User: What sort of surface does this 63-residue minibinder cover on its target, an Htaa domain-containing protein?

Target: MTTAAPLAEAPRAHGPVPAGGLLWAVHEGFVAYVSRLADGRVDVDGGAVLQPDGSILFPLAPDGPALHGTGAVHFTGHHGLLAVTLANPAALGTGGSAVLTIDDPFTPGERLAFARLGAPASGQAACYPVPTLTEEGADLFGGHYREGTPLAPLQIQIQTHSTIAPADQDARDD

Starting binder: MTKEEKKKYYKEMKKTPAWIYVAKIERLVKNYPEEKREEAYEKLLDEALEKFKEHKDELDAEI

Backbone model:
């Protein structure tokens, strides 16, 4: 089934992200490359969910507004010569200086600053239309992507169950 | 694999996404005692070059 979505024109997160989740396709070209390999695999664990369109949904940790995704995606191929893992992606900071961090794949317990998120788009959820690789993030790709390489849009939807729908009540009171 | 073959495949592998593993070897060998790191590096690189030689025809697309 072919869908004529407007995704071909500009990179933008579209549609709502499931509440309490970080939705991200990582990098279209990289994912397409891995998917073409005879032994290419994209595997998820730790609660992350591979979506039908190839993006990955990382459920947010229940600890409040830390914007901390949980779970991991593993890209492998070339008989182990290609292996990239993005685990527990978390947005740190605000405004145009926010950074996406992941677990450091080489040092347990440490974080790696993977991408600069840039300025968020306006809207109801954090939406970062053009994250860009940091130097450390680019190193995970063995020099095939440079610092500053654009990544897929990243969208984070925070869910709070304490939110009551007061907008309908407030609007009617006035 | 001869030294000349290793040089050839090293240069070729560097142009492909298989290089992702080799670029990580320096970080991987830090888990070894310092005096064993060069030996571990050479072993891991030789293994990568052998895998590359065996499978390089499957690496025709650029990342």
């Amino acid at each position: 089934m072919t869908t004529a979505a407007p995704l071909a024109e500009a990179p933008r997160a579209h549609g709502p992200v499931p509440a309490g989740g970080l939705l991200w396709a990582v990098h279209e070209g990289f994912v397409a490359y891995v998917s073409r390999l005879a032994d290419g695999r994209v595997d998820v664990d730790g609660g992350a969910v591979l979506q039908p369109d190839g993006s990955i949904l990382f459920p947010l940790a229940p600890d409040g507004p830390a914007l901390h995704g949980t779970g991991a995606v593993h890209f492998t191929g070339h008989h182990g010569l290609l292996a990239v893992t993005l685990a527990n992606p978390a947005a740190l900071g605000t405004g145009g200086s926010a950074v996406l961090t992941i677990d450091d794949p080489f040092t347990p317990g440490e974080r790696l600053a993977f991408a600069r998120l840039g300025a968020p788009a306006s809207g109801q959820a954090a939406c970062y239309p053009v994250p860009t690789l940091t130097e450390e993030g680019a190193d995970l790709f063995g020099g095939h992507y440079r610092e500053g390489t654009p990544l897929a849009p990243l969208q984070i939807q925070i869910q709070t169950h304490s939110t009551i729908a007061p907008a309908d009540q407030d609007a009617r009171d006035d | 694999m001869t030294k000349e073959e290793k040089k050839k495949y090293y240069k070729e592998m560097k142009k492909t996404p298989a290089w992702i593993y080799v670029a990580k070897i320096e970080r991987l060998v830090k888990n070894y005692p310092e005096e064993k790191r060069e030996e571990a590096y050479e072993k891991l690189l030789d293994e990568a070059l052998e895998k590359f030689k065996e499978h390089k025809d499957e690496l025709d697309a650029e990342i």

Expert: The site is a patchwork of loops, strands and helices. A target loop carrying His78, His79 and Leu81 runs into a strand with Leu82, Ala83 and Val84. Around them lie the target's aromatic Tyr33, Phe106 and Phe141, along with Asp139 and His144. All structures and binding outcomes here are computed predictions, not measurements. Each variant is made from, and compared with, the best binder so far, called the incumbent.

User: Does Tyr21→Glu/Glu58→Ile/Leu59→Val make the binder bind the target better?

Expert: No, it is predicted to bind worse. The mutations put an acid in helix 2 and two branched hydrophobic residues in helix 3. Neither this variant nor the start can be placed reliably on the target, so contacts cannot explain the decline.

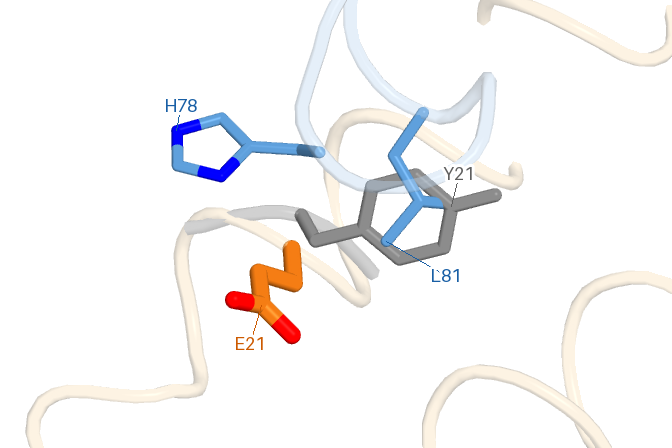
Tyr21→Glu near target His78 and Leu81, with the old binder overlaid on the new pose, the old side chain gray, the new one orange and target residues blue. Here and below, any dashes link polar atoms that lie close in one sampled model; the text goes by what most predictions agree on, which may be fewer bonds.

User: Judge the Ile20→Tyr/Leu59→Ile variant: does binding drop?

Expert: No, predicted binding holds about steady. Helix 2 gains an aromatic ring and helix 3 swaps a leucine for its isomer, but the binding geometry stays uncertain. The start remains the incumbent.

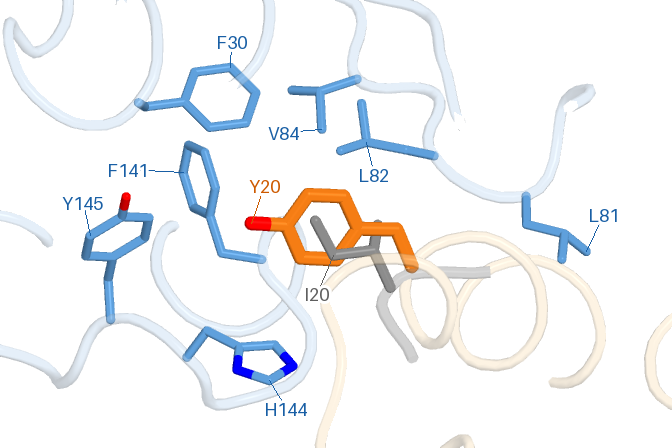
Ile20→Tyr among target Leu82, Val84 and Phe141.

User: Tell me whether Ile20→Val/Lys24→Leu improves affinity.

Expert: No, predicted affinity drops. One helix 2 side chain shrinks and another trades its charge for hydrocarbon, with no dependable model of the complex to show why that hurts.

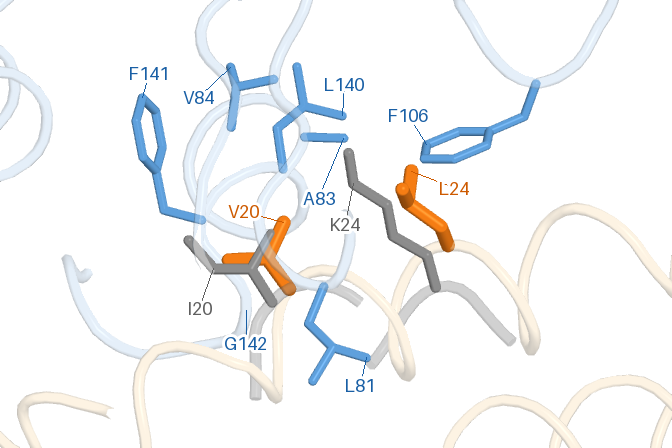
Ile20→Val/Lys24→Leu with target Ala83, Val84, Phe106 and Phe141.

User: Does Ala18→Tyr/Lys24→Ala/Ile63→Leu give better binding?

Expert: No, computed binding is worse. Bulk shifts toward the beginning of helix 2 and the binder's last residue changes shape. The placement is still unresolved, so no particular contact can be blamed.

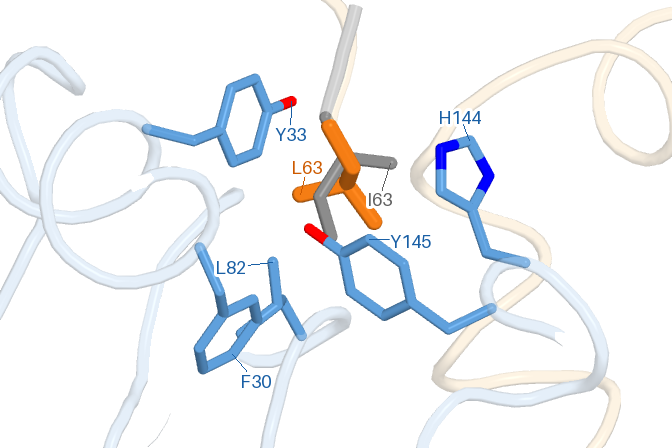
Ile63→Leu beside target Phe30, Tyr33 and Tyr145.

User: Judge Tyr21→Ala/Lys24→Asn: does binding fall?

Expert: No, predicted binding climbs sharply, and this variant becomes the incumbent. The binder now takes a well-defined position. In helix 2, Ala21 rests against target Leu81, and their backbones share a hydrogen bond. Binder Asn24 hydrogen-bonds to the backbone of target Ala83 and lies against target Phe106.

Removing the bulky tyrosine may let the helix approach, while asparagine's short amide plausibly suits the strand's exposed backbone. The mutations arrive together, so neither earns the credit alone.

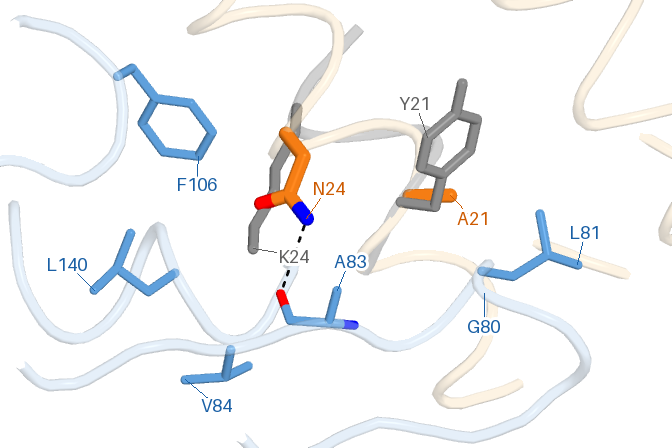
Tyr21→Ala/Lys24→Asn with target Leu81, Ala83 and Phe106.

User: Does affinity improve with Arg27→Ala/Ala48→Met/Leu59→His?

Expert: No, modelled affinity drops steeply, and the binder's position becomes uncertain. In the incumbent, Arg27 of helix 2 lies against target Phe106, hydrogen-bonds to the backbone of target Glu136 and forms a salt bridge with target Asp139. Alanine has neither the reach nor the charge for that. In helix 3, Ala48 grazes target Leu81 and Leu59 meets target His78, so those replacements may also contribute.

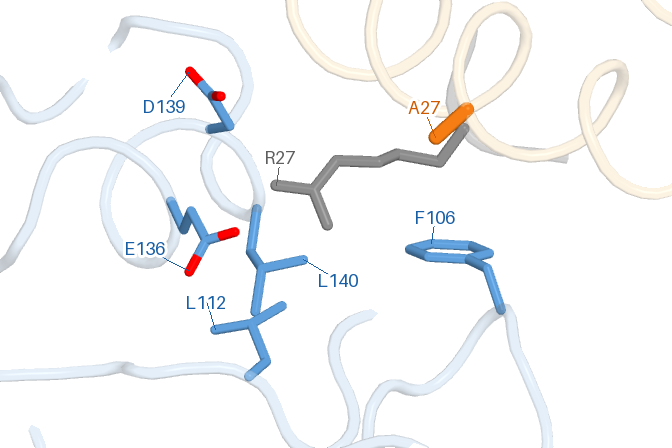
Arg27→Ala overlaid on the incumbent's pose, near target Phe106, Glu136 and Asp139.

User: Does Arg27→Pro/Ala61→Gly make it bind better?

Expert: No, it is predicted to bind far worse. Proline keeps none of the arginine's contacts, and glycine loses the faint touch of binder Ala61 on target Tyr33. Both replacements also tend to destabilize helices, which may add to the cost.

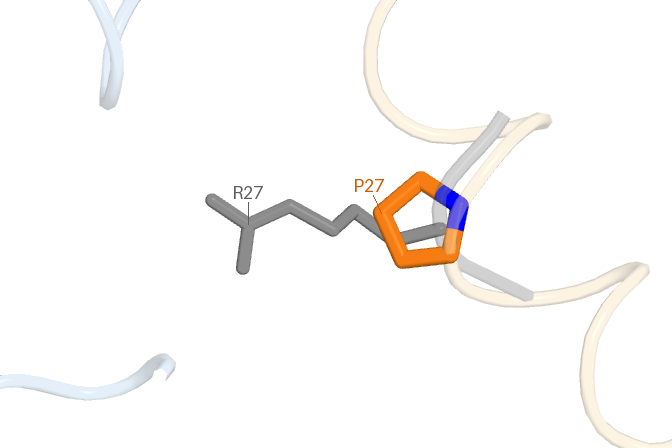
Arg27→Pro with the old binder overlaid on the new pose and no target residue near enough to draw.

User: Judge Arg27→Val/Glu62→Gln: does binding drop?

Expert: Yes, predicted binding drops heavily, leaving no reliable placement. Binder Glu62, in helix 3, only brushes target Tyr33 and Arg36 in the incumbent. Losing the arginine therefore seems the likelier cause, although it is not tested alone.

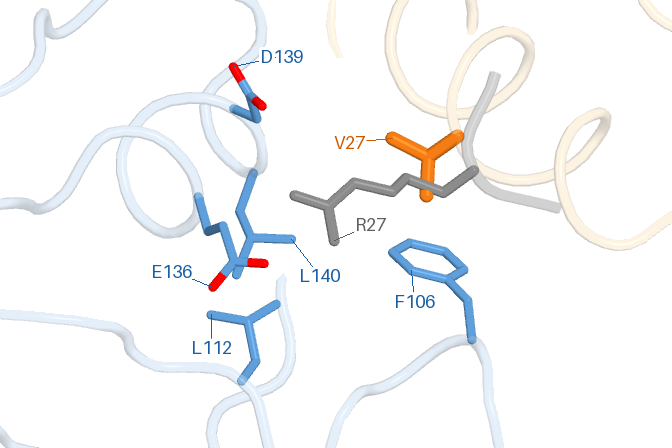
Arg27→Val overlaid on the incumbent's pose, near target Phe106 and Asp139.

User: Tell me whether Glu26→Pro/Leu28→Ile/His55→Tyr improves affinity.

Expert: No, computed affinity falls. Binder Ile28 meets target Phe106 more fully than leucine does, and binder Tyr55 spans target His78 and His79, where histidine meets only His79. Binder position 26 has no lasting contact either way.

Elsewhere, binder Ala23 takes over from Trp19 against target Gly142, and binder Ile20 loses target Leu82 and Val84. Proline may distort helix 2, costing hydrophobic packing that the new contacts do not repay.

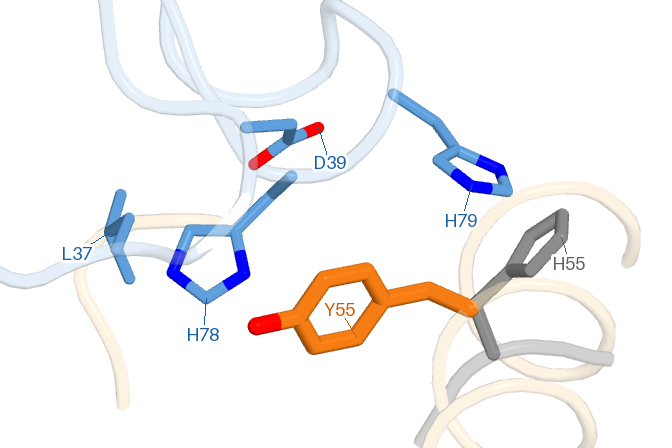
His55→Tyr beside target Leu37, His78 and His79.

User: Is binding better with Ile20→Thr/Asn24→Glu?

Expert: No, it is predicted to be far worse, with no clear docking position. The incumbent's Ile20 nestles among target Leu82, Val84 and Phe141, a greasy patch that should suit the smaller, polar threonine poorly. Glutamate's charged side chain also cannot donate a hydrogen bond to the backbone of target Ala83, as asparagine can. Either loss could be responsible.

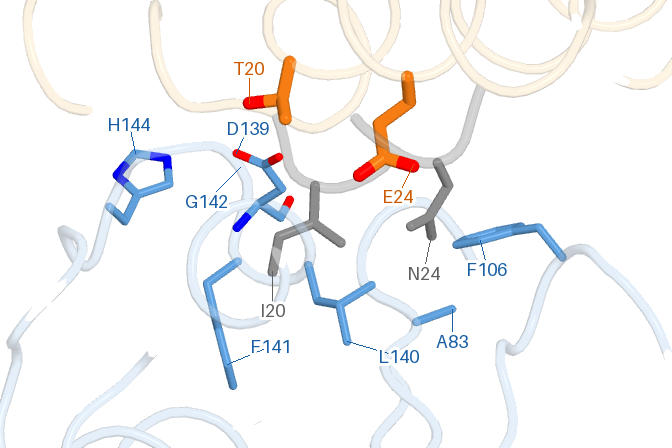
Ile20→Thr/Asn24→Glu overlaid on the incumbent's pose, with target Ala83, Phe106 and Phe141.

User: Judge Thr16→Asn/Ile63→Phe: does binding weaken?

Expert: Yes, modelled binding weakens greatly, and the complex loses definition. Both are loop positions. In the incumbent, the backbone of Thr16 hydrogen-bonds to target His144, while Ile63 sits among target Phe30, Tyr33, His144 and Tyr145. Asparagine might reshape its loop, or phenylalanine might crowd those rings.

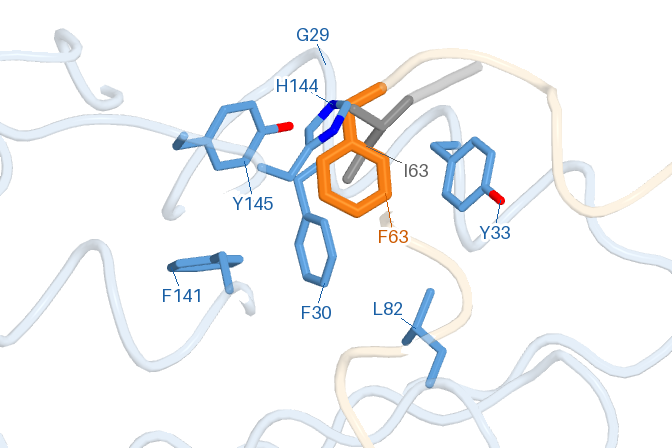
Ile63→Phe among target Phe30, Tyr33, His144 and Tyr145.

User: Does Ala21→Glu/Ala23→Ser/Leu59→Ile raise affinity?

Expert: Yes, predicted affinity improves, and all three mutations pass into the new incumbent. Their own contacts hardly change. Binder Glu21 keeps the backbone bond and packing with target Leu81, Ser23 still just skims target Asp139 and Gly142, and Ile59 still meets target His78.

The gains appear elsewhere, as binder Met13 reaches target Leu81 and binder His55 adds a hydrogen bond to target His79. That suggests a subtle resettling, attributable to no single mutation.

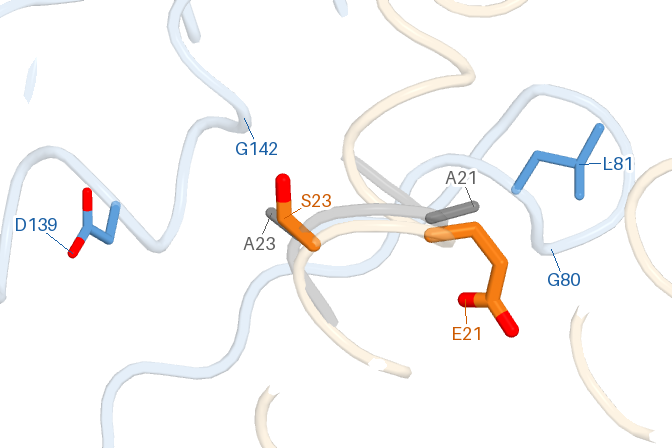
Ala21→Glu/Ala23→Ser with target Leu81, Asp139 and Gly142.

User: Does Ile20→Met/Arg27→Lys make it bind better?

Expert: No, it is expected to bind far worse, and its placement becomes unreliable. The incumbent's Ile20 fits against target Leu82, Val84 and Phe141, and its Arg27 against target Phe106 and Asp139. The replacements preserve hydrophobicity and charge, so shape probably matters: isoleucine's branch, arginine's flat tip, or both.

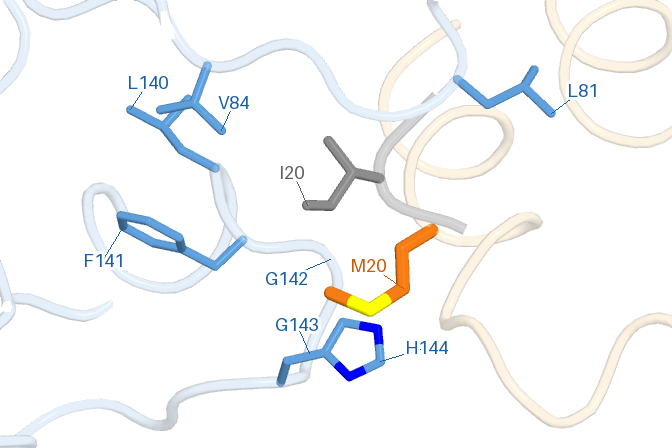
Ile20→Met overlaid on the incumbent's pose, near target Leu81, Val84 and Phe141.

User: Judge His55→Phe/Glu62→Asp: does binding drop?

Expert: Yes, computed binding drops sharply, with no trustworthy arrangement of the complex. The incumbent's His55 both touches and hydrogen-bonds to target His79, and phenylalanine offers a ring without the polar atoms. That may matter more than shortening binder Glu62, which only grazes target Tyr33.

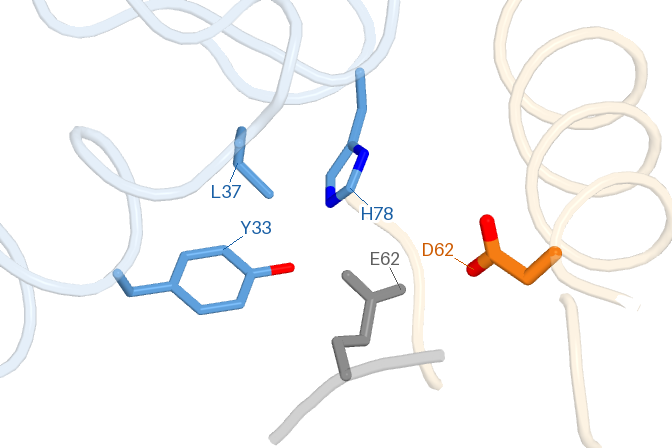
Glu62→Asp overlaid on the incumbent's pose, near target Tyr33, Leu37 and His78.

User: Tell me whether Trp19→Gly/Glu62→Gln improves affinity.

Expert: Yes, predicted affinity improves, making this the incumbent. Binder Gln62 replaces a marginal contact with packing against target Leu37 and a hydrogen bond to the backbone of target Ala38. In helix 2, Gly19 gives up the tryptophan's contact with target Gly142. Binder Ala18 also gains target His78, while binder Ile63 leaves target Tyr33.

A neutral amide plausibly suits that stretch of backbone better than an acid, but removing the tryptophan may help too. The same glutamine does not rescue the earlier variant carrying Arg27→Val.

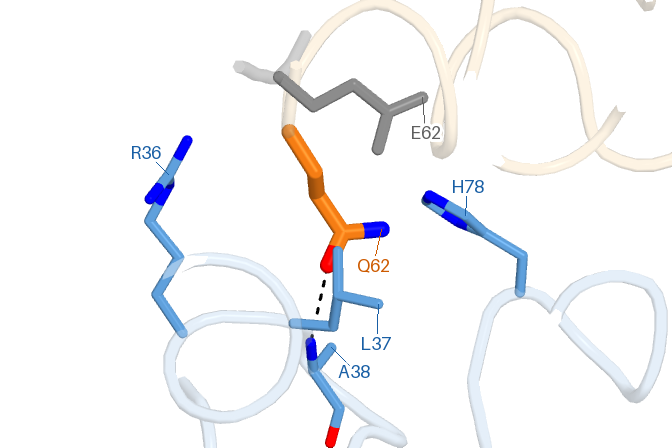
Glu62→Gln near target Arg36, Leu37 and Ala38, with the old binder overlaid on the new pose.

User: Does Pro17→Tyr/Lys51→Val/Phe52→Gly give better binding?

Expert: No, predicted binding is far worse, and the binder has no settled position. The incumbent's Pro17 rests on target Tyr33. In helix 3, Lys51 hydrogen-bonds to the backbone of target His79 and lies along that residue and target Leu81, which binder Phe52 also covers. Valine and glycine would probably leave this loop uncovered, though the tyrosine could share the blame.

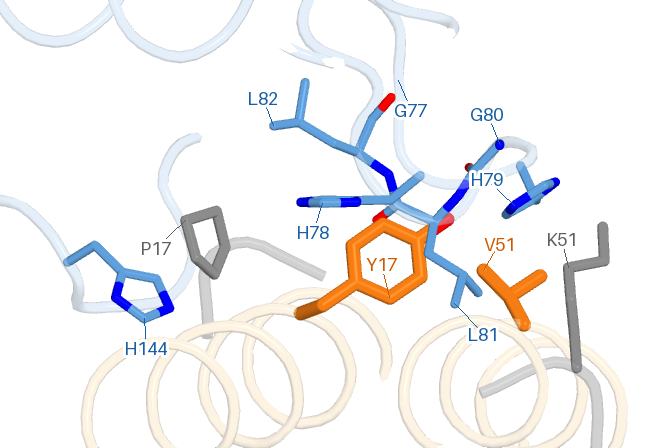
Pro17→Tyr/Lys51→Val overlaid on the incumbent's pose, with target His78, His79 and Leu81.

User: Judge Lys14→Thr/Ile59→Leu: does binding fall?

Expert: Yes, modelled binding falls steeply, and the docking becomes uncertain. The incumbent's Lys14, in helix 1, hydrogen-bonds through its backbone to target His144, and its Ile59 meets target His78. Leucine makes that same contact in an earlier incumbent, so suspicion leans toward threonine disturbing the end of helix 1. The contacts do not settle it.

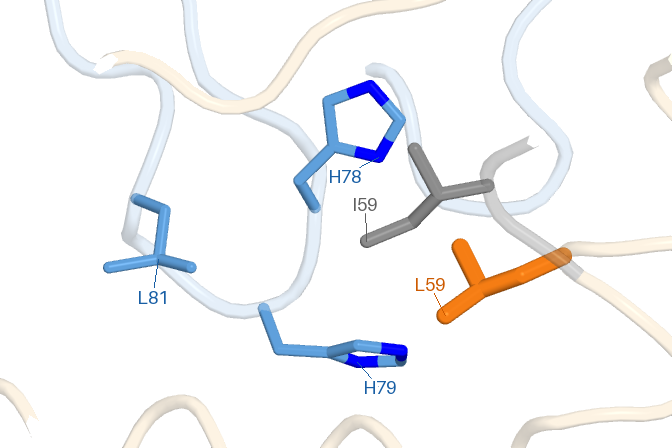
Ile59→Leu beside target His78, His79 and Leu81.

User: Does affinity improve with Lys51→Glu/Phe52→Asp/Glu58→Ala?

Expert: No, predicted affinity drops greatly, without a dependable pose. Acids replace the two helix 3 side chains lying against target Leu81, probably a poor match for its hydrocarbon surface. Alanine also cannot reproduce the hydrogen bond from binder Glu58 to target His79.

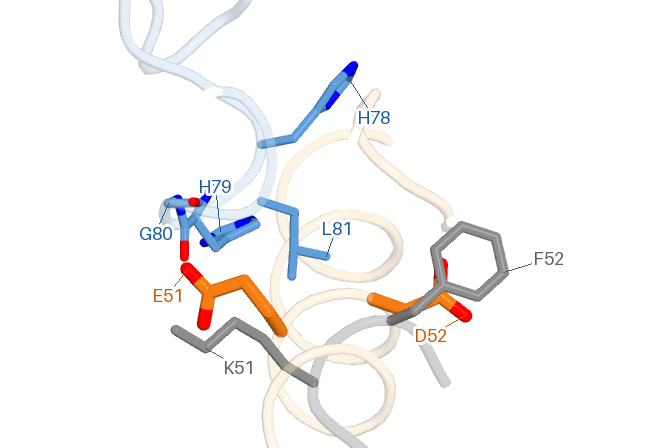
Lys51→Glu/Phe52→Asp overlaid on the incumbent's pose, near target His79 and Leu81.

User: Which design comes out best overall?

Expert: The incumbent established by Trp19→Gly/Glu62→Gln. It has a confidently modelled interface and is predicted to bind far better than the start, from which it differs by Trp19→Gly/Tyr21→Glu/Ala23→Ser/Lys24→Asn/Leu59→Ile/Glu62→Gln.

Its sequence is: MTKEEKKKYYKEMKKTPAGIEVSNIERLVKNYPEEKREEAYEKLLDEALEKFKEHKDEIDAQI

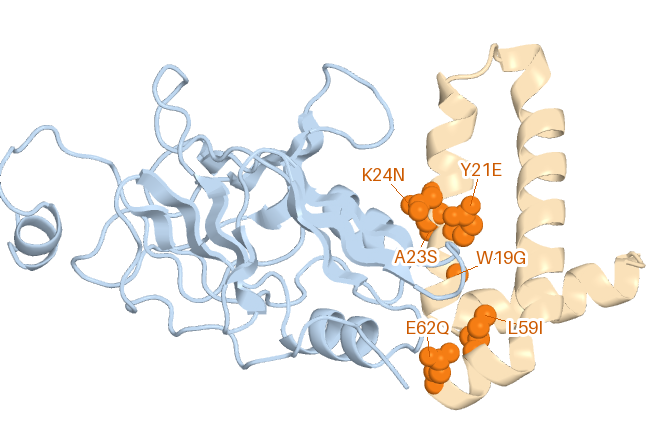
The whole final complex, with the target pale blue, the binder pale orange and side chains that differ from the start as orange spheres.

User: What does this target want from a binder?

Expert: The predictions favor close hydrophobic packing combined with hydrogen bonds to the target's backbone, although each positional preference is inferred from grouped mutations. On binder helix 2, that means a branched, hydrophobic Ile20 against target Leu82, Val84 and Phe141, the short amide of Asn24 at target Ala83, and the long Arg27 against target Phe106. Binder position 21 bonds to target Leu81 through its backbone and accommodates alanine or glutamate.

On helix 3, they favor Lys51 and Phe52 covering target Leu81, polar His55 and Glu58 bonding to target His79, an aliphatic residue at position 59 against target His78, and the amide of Gln62 reaching target Ala38. The backbone of binder Lys14 and Thr16 engages target His144.

The predictions disfavor variants that put proline in the middle of helix 2, place acids at binder positions 51 and 52, or replace binder Ile20, Asn24, Arg27 or His55 once this interface is formed, even where a swap looks conservative.